Designing a minibinder against a RimJ/RimL family N-acetyltransferase

The target is a RimJ/RimL family protein N-acetyltransferase from Chitinibacteraceae.

Target sequence: MIPSLATPRLTLNAFTPADGPRVEHLAGAFEIADTTLSIPHPYPAGAAVEWIAGHADAWAGQRQLCLAIRLRDSGELIGACGYPQLQMGHQAEIGFWIGAPYWGQGYATEAAQALVDHAFATLDLRRVHAWHLARNPASGRVQQKIGLQPEGMRRQHVVKWEKAENVVMYGLLREEWLALRASR

Starting binder sequence: MSEAERRLQELLERLLERMPPEDRERMYRIKERNDISVLEFAEIFMQVYQAERNGGSGFFGYGFRIDLNEETERIYEELRREVREYRRRRQ

Backbone model:
């Protein structure tokens, strides 16, 4: 079963098909697609439901974890997070987006911290890692706030909308996470 | 349907056959729900393919798998050329 995680302000849990239109609305904003690699733009109606339909199998196969970010008090969906790539026994990539109306309130950091803690404390992984397009420095600030360390930039590492893009890489080892947790 | 549209459709069918049946069905459902043209569908497929080539790192574009081999790449590049030519003719 897809896990459910809780933070002071958020519930991170499985998407349902009813979330499809809300995902399409929030992720359909240009500024969301512009800073991610694979969100379609424009976002076709029904594409989110088809994406959601694959989440249970991806988790059961230990390939990915996809969670809705919901405000705890209202249940309102405001974004998504999880492990776009999961190698059980080894490492997880952390990924997230927050709908533009909800930016600037620390929700990305809060959700990402919960994922890092889950990866190390519950899944007992060796490391977590993340990346962002170089032109999206806000994501880098989130990575640093949750303790990930820079691992360099890969020049022209991905192609997005037929343009080559630089990617900034981050990582965190379990022993580093334990030290950070001890000082919290 | 124009000759250019027929060519796009033929290339798309060959590429979609290189996806697991479940993923292929999901792609067709998106096309049918939106009543989109063959050009629009080709453009969606190109976004899916690029996400897969980049290692599937796009958090919300993953989930469509396709075999990344030389033959698939050859067909994909042919699709890209046909889309560019189609757009040019509309100008």
């Amino acid at each position: 079963m897809i896990p459910s995680l809780a933070t002071p302000r958020l519930t991170l849990n499985a998407f349902t098909p009813a979330d499809g239109p809300r995902v399409e609305h929030l992720a359909g904003a240009f500024e969301i697609a512009d800073t991610t690699l694979s969100i379609p733009h424009p976002y076709p109606a029904g594409a989110a439901v088809e994406w959601i339909a694959g989440h249970a199998d991806a988790w059961a196969g230990q390939r990915q974890l996809c969670l809705a970010i919901r405000l705890r008090d209202s249940g309102e969906l405001i974004g998504a997070c999880g492990y776009p790539q999961l190698q059980m026994g080894h490492q997880a990539e952390i990924g997230f987006w927050i709908g533009a109306p909800y930016w600037g309130q620390g929700y990305a950091t809060e959700a990402a911290q919960a994922l890092v803690d889950h990866a190390f404390a519950t899944l007992d992984l060796r490391r977590v890692h993340a990346w962002h397009l170089a032109r999206n420095p806000a994501s880098g600030r989130v990575q640093q706030k949750i303790g990930l360390q820079p691992e360099g930039m890969r020049r022209q590492h991905v192609v997005k909308w037929e343009k080559a893009e630089n990617v900034v890489m981050y990582g965190l080892l379990r022993e580093e996470w334990l030290a950070l947790r001890a000082s919290r | 349907m124009s000759e250019a549209e027929r060519r796009l459709q033929e290339l798309l069918e060959r590429l979609l056959e290189r996806m697991p049946p479940e993923d292929r069905e999901r792609m067709y459902r998106i096309k049918e729900r939106n009543d989109i043209s063959v050009l629009e569908f080709a453009e969606i497929f190109m976004q899916v393919y690029q996400a897969e080539r980049n290692g599937g790192s796009g958090f919300f574009g993953y989930g469509f798998r396709i075999d990344l081999n030389e033959e698939t790449e050859r067909i994909y590049e042919e699709l890209r050329r046909e889309v560019r030519e189609y757009r040019r003719r509309r100008q």

Every structure and binding outcome here comes from prediction rather than measurement.

The first mutant, F60→K, pushes predicted binding far below that of the starting binder, which remains the working design. Binder F60 sits in a loop and rests against target I39, W51, A80 and W97, all nonpolar or aromatic. With lysine there, the binder cannot be placed reliably on the target. The likely reason is that a charged amine is costly to bury among these side chains and cannot replace the broad face of a ring.

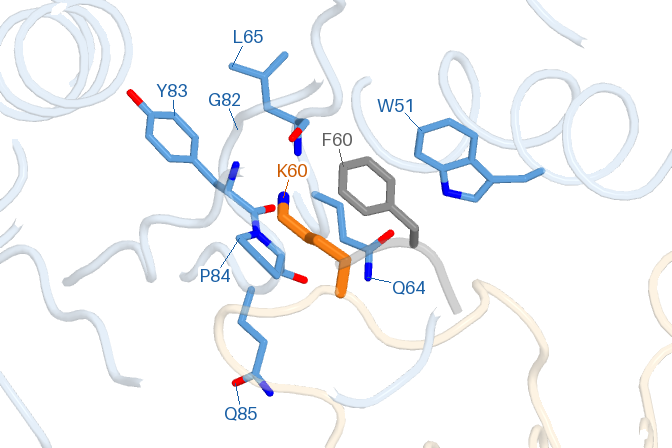
F60→K is overlaid on the earlier pose, with the old side chain gray, the new one orange and target residues, including W51, Q64 and P84, blue. Here and below, any dashes link polar atoms that lie close in one sampled model; the text counts only contacts that most of the models share.

Swap in Y62→R and the binder ends up weaker in the prediction, so the substitution is dropped. Binder Y62, in the same loop, only grazes target S38 and W51, yet the arginine mutant has no dependable bound arrangement. Even a lightly engaged position may tolerate charge poorly when it lies beside a nonpolar surface.

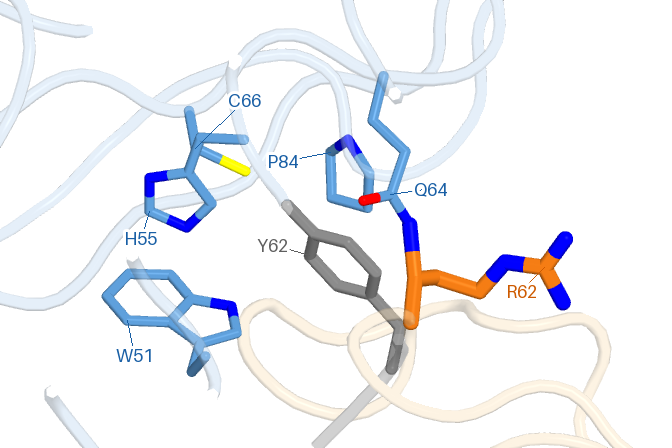
Y62→R is shown with target W51, H55, Q64, C66 and P84.

If the binder is given Y62→V, it is expected to bind about as well as before, and the working design keeps its tyrosine. Valine trades the light contacts with target S38 and W51 for an equally light one with target A47. This suggests that position 62 can do without a ring or a hydroxyl.

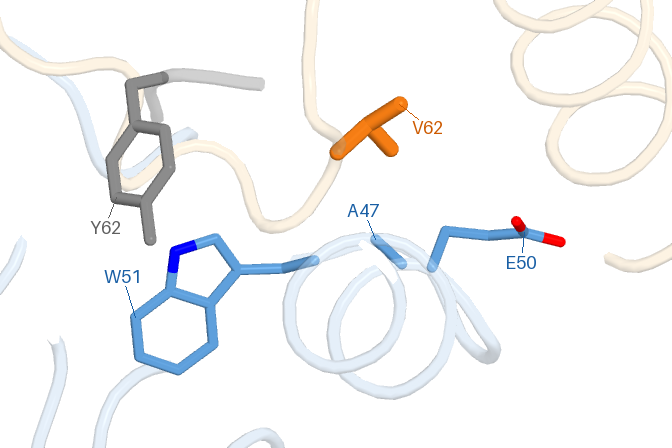
Y62→V is shown in the new pose with target A47, E50 and W51.

The prediction for N34→V + F60→S places it far below the working design. Binder N34, in helix 2, lies against target A45 and hydrogen-bonds to its backbone, a bond that a valine side chain cannot make. Serine meanwhile removes most of the nonpolar bulk at binder position 60. No trustworthy complex emerges, and the damage cannot be divided between the two substitutions.

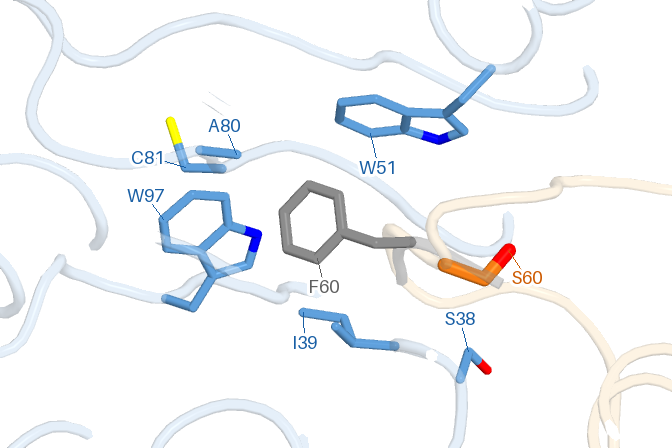
F60→S is shown among target residues including I39, W51, A80 and W97.

R26→Y + M46→V pushes computed binding downward, and neither substitution is kept. Binder R26 in helix 2 leans on target E50, while binder M46 in helix 3 just brushes target E162. Removing a positive charge beside a glutamate could matter, but the mutant's placement is too uncertain to show what either new residue does.

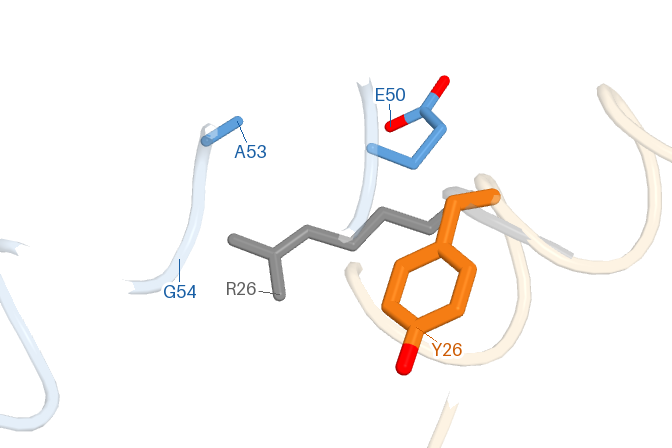
R26→Y is shown with target E50, A53 and G54.

Swap in N34→L + Y62→E and the modelled binder ends up much weaker, again without a reliable position on the target. Leucine cannot supply the side-chain hydrogen bond to target A45, and glutamate brings a charge to the loop position that skimmed target S38 and W51. Either could be responsible. The starting sequence is still the working design.

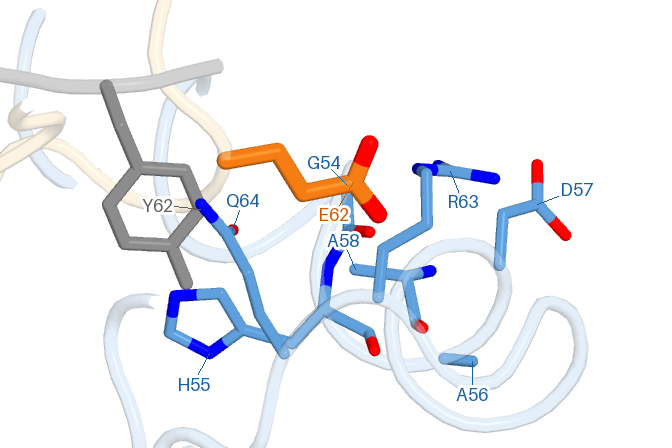
Y62→E is overlaid on the earlier pose, with target residues including H55, D57, R63 and Q64.

Given Y62→L, the binder is predicted to bind the target better, and this mutant becomes the working design. Leucine makes only glancing contact with target S38, P40 and A47, but the loop around it gains interactions. The backbones of binder G58 and F60 now hydrogen-bond to target W51 and S38, respectively, and binder F59 reaches target L65. Leucine, longer than valine and smaller than tyrosine, may be the size that lets the whole loop settle.

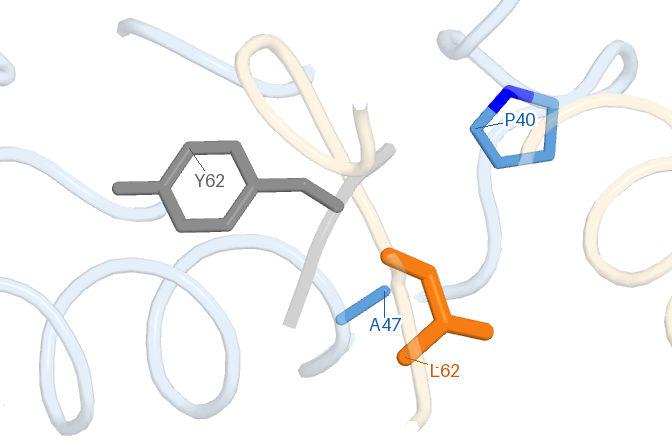
Y62→L is shown in the new pose with target P40 and A47.

Modelling I36→M places it far above the working design, so it is carried forward alongside L62. Binder I36, in the loop between helices 2 and 3, has no consistent contact with the target, whereas methionine lies against target P44. Binder R33 also picks up target A45, and binder F59 picks up target Q64. The longer, unbranched side chain plausibly reaches a proline ring that isoleucine cannot.

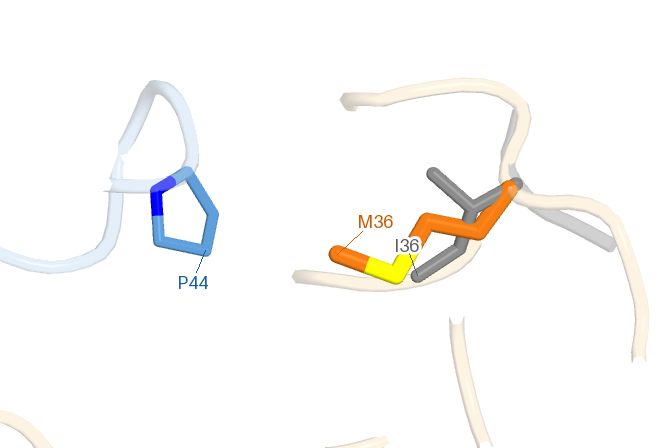
I36→M is shown with target P44.

R33→N + Q47→H drives predicted binding sharply downward and is discarded. Binder R33 in helix 2 covers target A45 and G46, while the shorter asparagine scarcely reaches A45. Binder Q47 in helix 3 hydrogen-bonds to the backbone of target H41 and touches target W161; histidine instead bonds to the backbone of target S38 and lies along S38, I39 and P40.

Binder A51 and F60 both lose their interactions with target S38, so histidine may be competing with its own neighbours, although the pair leaves the cause open. A new salt bridge and hydrogen bond from binder R26 to target E50 do not make up the difference.

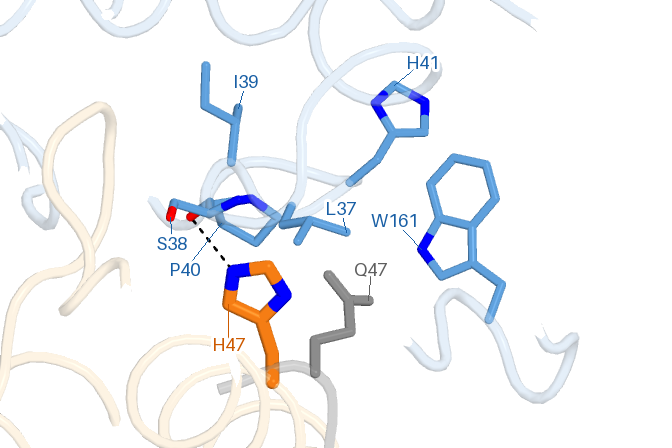
Q47→H is shown with target L37 through H41 and W161.

Swap in L62→R and the binder is computed to end up far weaker, so leucine stays. In the working design, binder L62 now sits against target P40, whereas arginine only skims target Q64. Binder G58 loses its hydrogen bond to target W51, and binder Q47 and F59 lose target W161 and Q64, respectively. Arginine has now hurt in two backgrounds, which strengthens the inference that this site prefers an uncharged side chain.

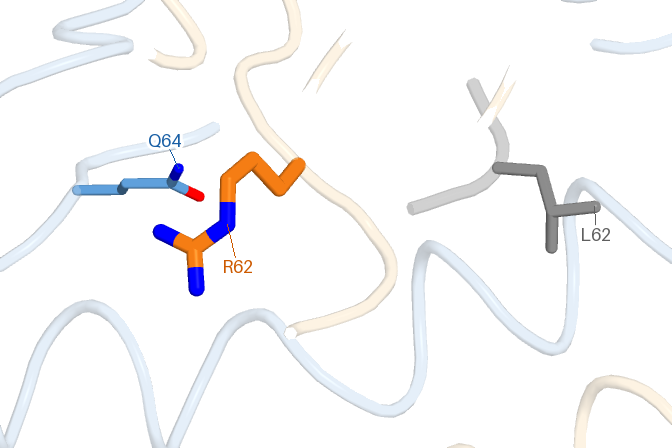
L62→R is shown in the new pose with target Q64.

If the binder is given R26→K + R80→L, it is expected to bind better, and both substitutions join the working design. Lysine preserves the positive charge and the contact with target E50. In helix 4, leucine gives up the salt bridge from binder R80 to target E162 and hardly meets that residue, while binder E43 now lies near the same negative charge. These contacts do not explain the gain, and neither substitution is tested alone.

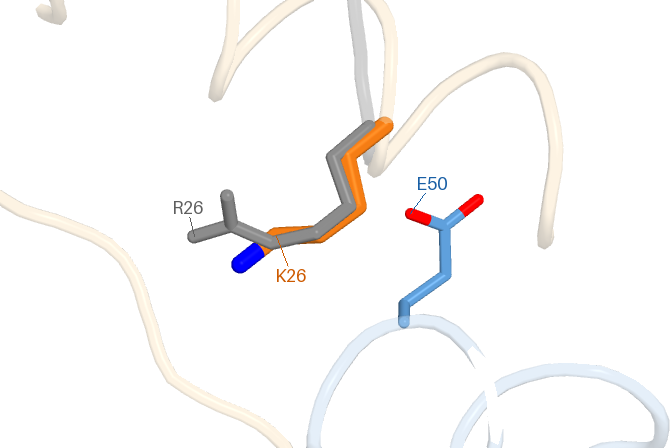
R26→K is shown with target E50.

The prediction for F59→I + F60→Q puts it below the working design, which keeps both phenylalanines. Binder F59 spreads across target Q64 to C66 and C81 to P84. Isoleucine keeps the backbone hydrogen bond to target W51 but leaves the first stretch and Y83, shifting toward target A80, G95 and W97.

Glutamine at binder position 60 still meets target I39 and W97 and hydrogen-bonds to Y43 and W97, but gives up target A80, G95, F96 and the backbone bond to S38. Binder Q47 also loses target W161. The new polar bonds apparently do not repay the loss of two rings.

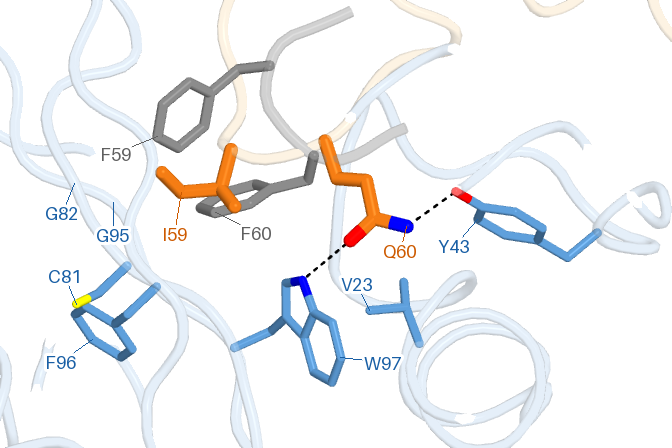
F59→I + F60→Q is shown with target residues including Y43, C81, F96 and W97.

K26→L + F60→L moves modelled binding downward and is set aside. Binder L26 still contacts target E50, though without a complementary charge. Binder L60 touches target I39, W51 and W97 but no longer A80, G95 or F96, and its neighbour F59 loses target Q64, L65 and Y83. Nonpolar character alone may be insufficient at position 60, although the lost lysine could contribute too.

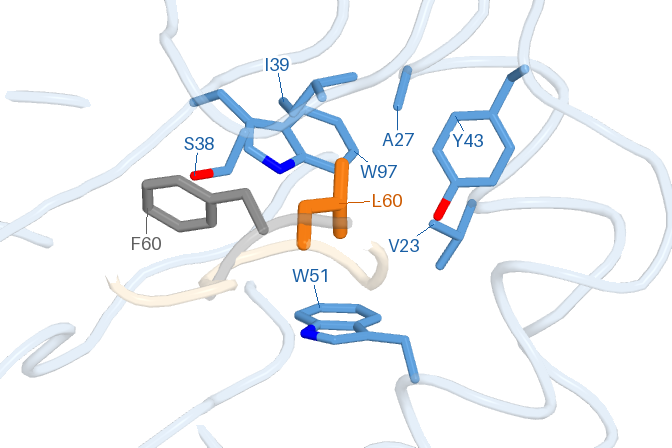
F60→L is shown with target residues including I39, Y43, W51 and W97.

Swap in K26→Q + N34→K and predicted binding ends up much weaker, so neither is kept. Glutamine maintains contact with target E50. Binder N34 fits against target P44 and A45 and bonds to the A45 backbone, whereas lysine merely brushes A45. Binder R33 trades target A45 for a salt bridge to target E50, and binder F59 loses target Q64. Losing the short amide is a plausible cause, but position 26 loses its charge at the same time.

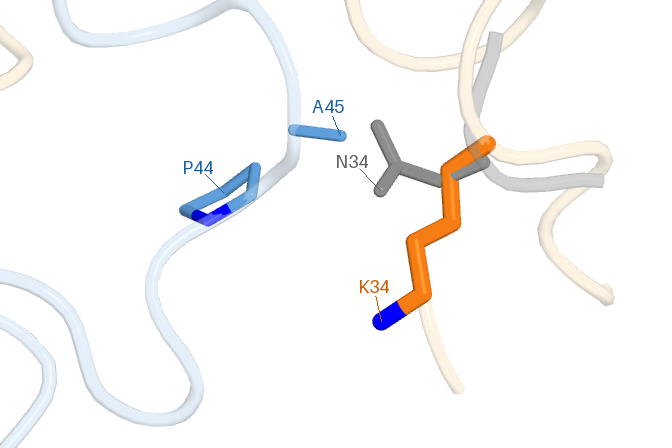
N34→K is shown with target P44 and A45.

Given G58→A + R84→T, the binder is predicted to bind worse, and the working design stands. Alanine loses the backbone hydrogen bond from binder G58 to target W51, perhaps because the loop needs glycine's freedom to bend. Threonine in helix 4 loses the salt bridge from binder R84 to target E162. Binder Q47 and N54 also let go of target W161 and L37, respectively, while binder S57 gains a backbone bond to target S38. Either substitution could account for the decline.

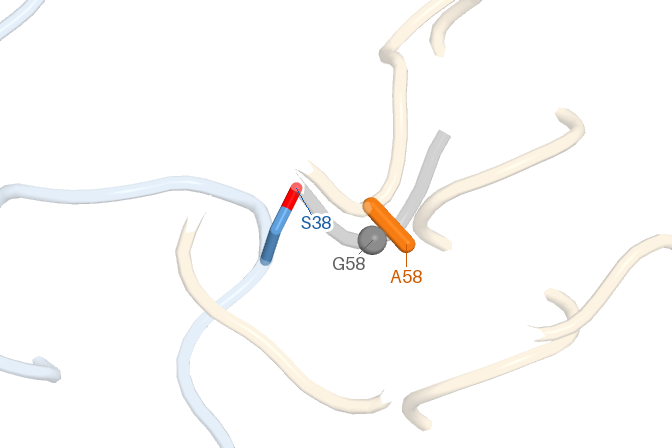
G58→A is shown with target S38.

Modelling I30→M ranks it below the working design, so isoleucine stays. Binder I30 in helix 2 nestles among target P44, A47 and E50, and methionine retains only P44. Binder K26 also loses target E50, although binder M46 gains target E162. A compact, branched side chain seems to fill this spot better, so the benefit of methionine at position 36 does not transfer to another position facing the same proline.

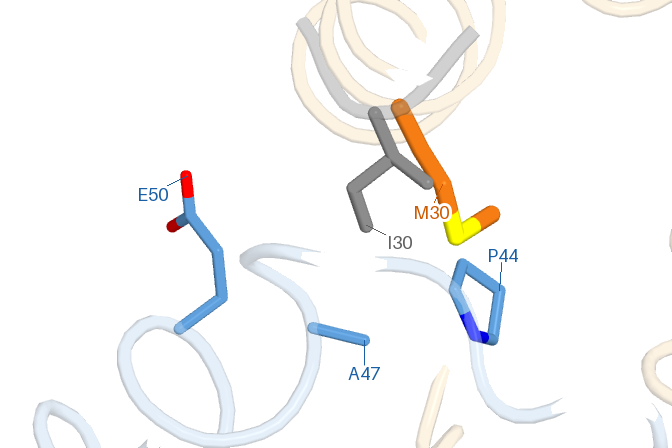
I30→M is shown with target P44, A47 and E50.

N34→K + Q50→R sends computed binding steeply downward and is not adopted. Binder K34 has no lasting target contact, giving up P44 and A45. Binder Q50 in helix 3 rests on target V159, while arginine only grazes V159 and E162, and binder N54 loses target L37. Both mutants carrying K34 fare very poorly, which casts suspicion on that lysine without isolating it.

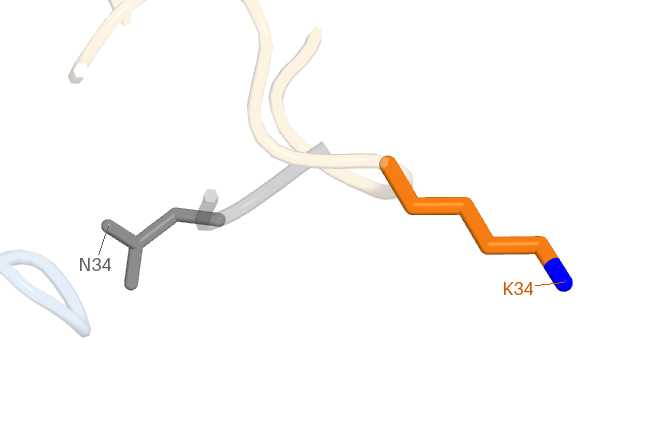
N34→K is shown in the new pose, with no target residue near enough to draw.

The best design overall carries R26→K + I36→M + Y62→L + R80→L. It is predicted to bind far better than the starting binder, and its interface is modelled with confidence.

Final binder sequence: MSEAERRLQELLERLLERMPPEDREKMYRIKERNDMSVLEFAEIFMQVYQAERNGGSGFFGLGFRIDLNEETERIYEELLREVREYRRRRQ

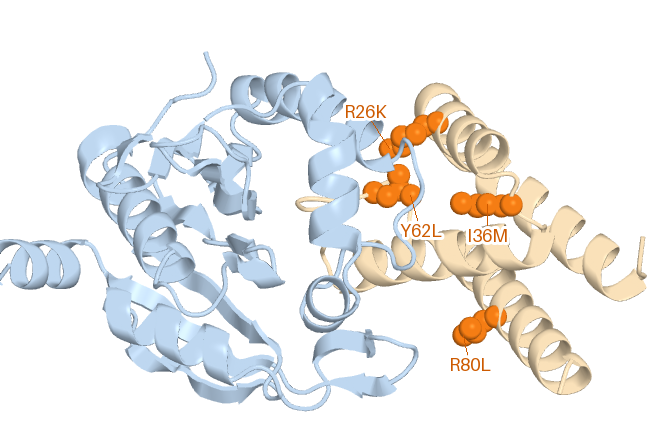
The final complex is shown with the target pale blue, the binder pale orange and the side chains that differ from the start as orange spheres.

The predictions favor a binder loop with phenylalanines at 59 and 60, the first across target Q64 to C66 and C81 to P84, the second against target I39, A80 and G95 to W97. Every replacement of F60 fares worse, though only lysine is tested alone. Beside them, the favored loop has glycine at 58, bonding to target W51, and leucine at 62, against target P40. Charge at 60 or 62 is best avoided.

Around target P44 and A45, the predictions favor branched isoleucine at binder position 30, flexible methionine at 36 and hydrogen-bonding asparagine at 34, although the evidence for asparagine comes only from paired substitutions. The best design also sets binder K26 and R29 against target E50, and binder R84 and R87 against target E162. It keeps binder R33 over target A45 and G46, and the amides of binder Q47 and N54 on the backbones of target H41 and V159. Overall, the predictions favor well-fitted nonpolar side chains supported by backbone hydrogen bonds, and disfavor gaining a new polar contact at the expense of that fit.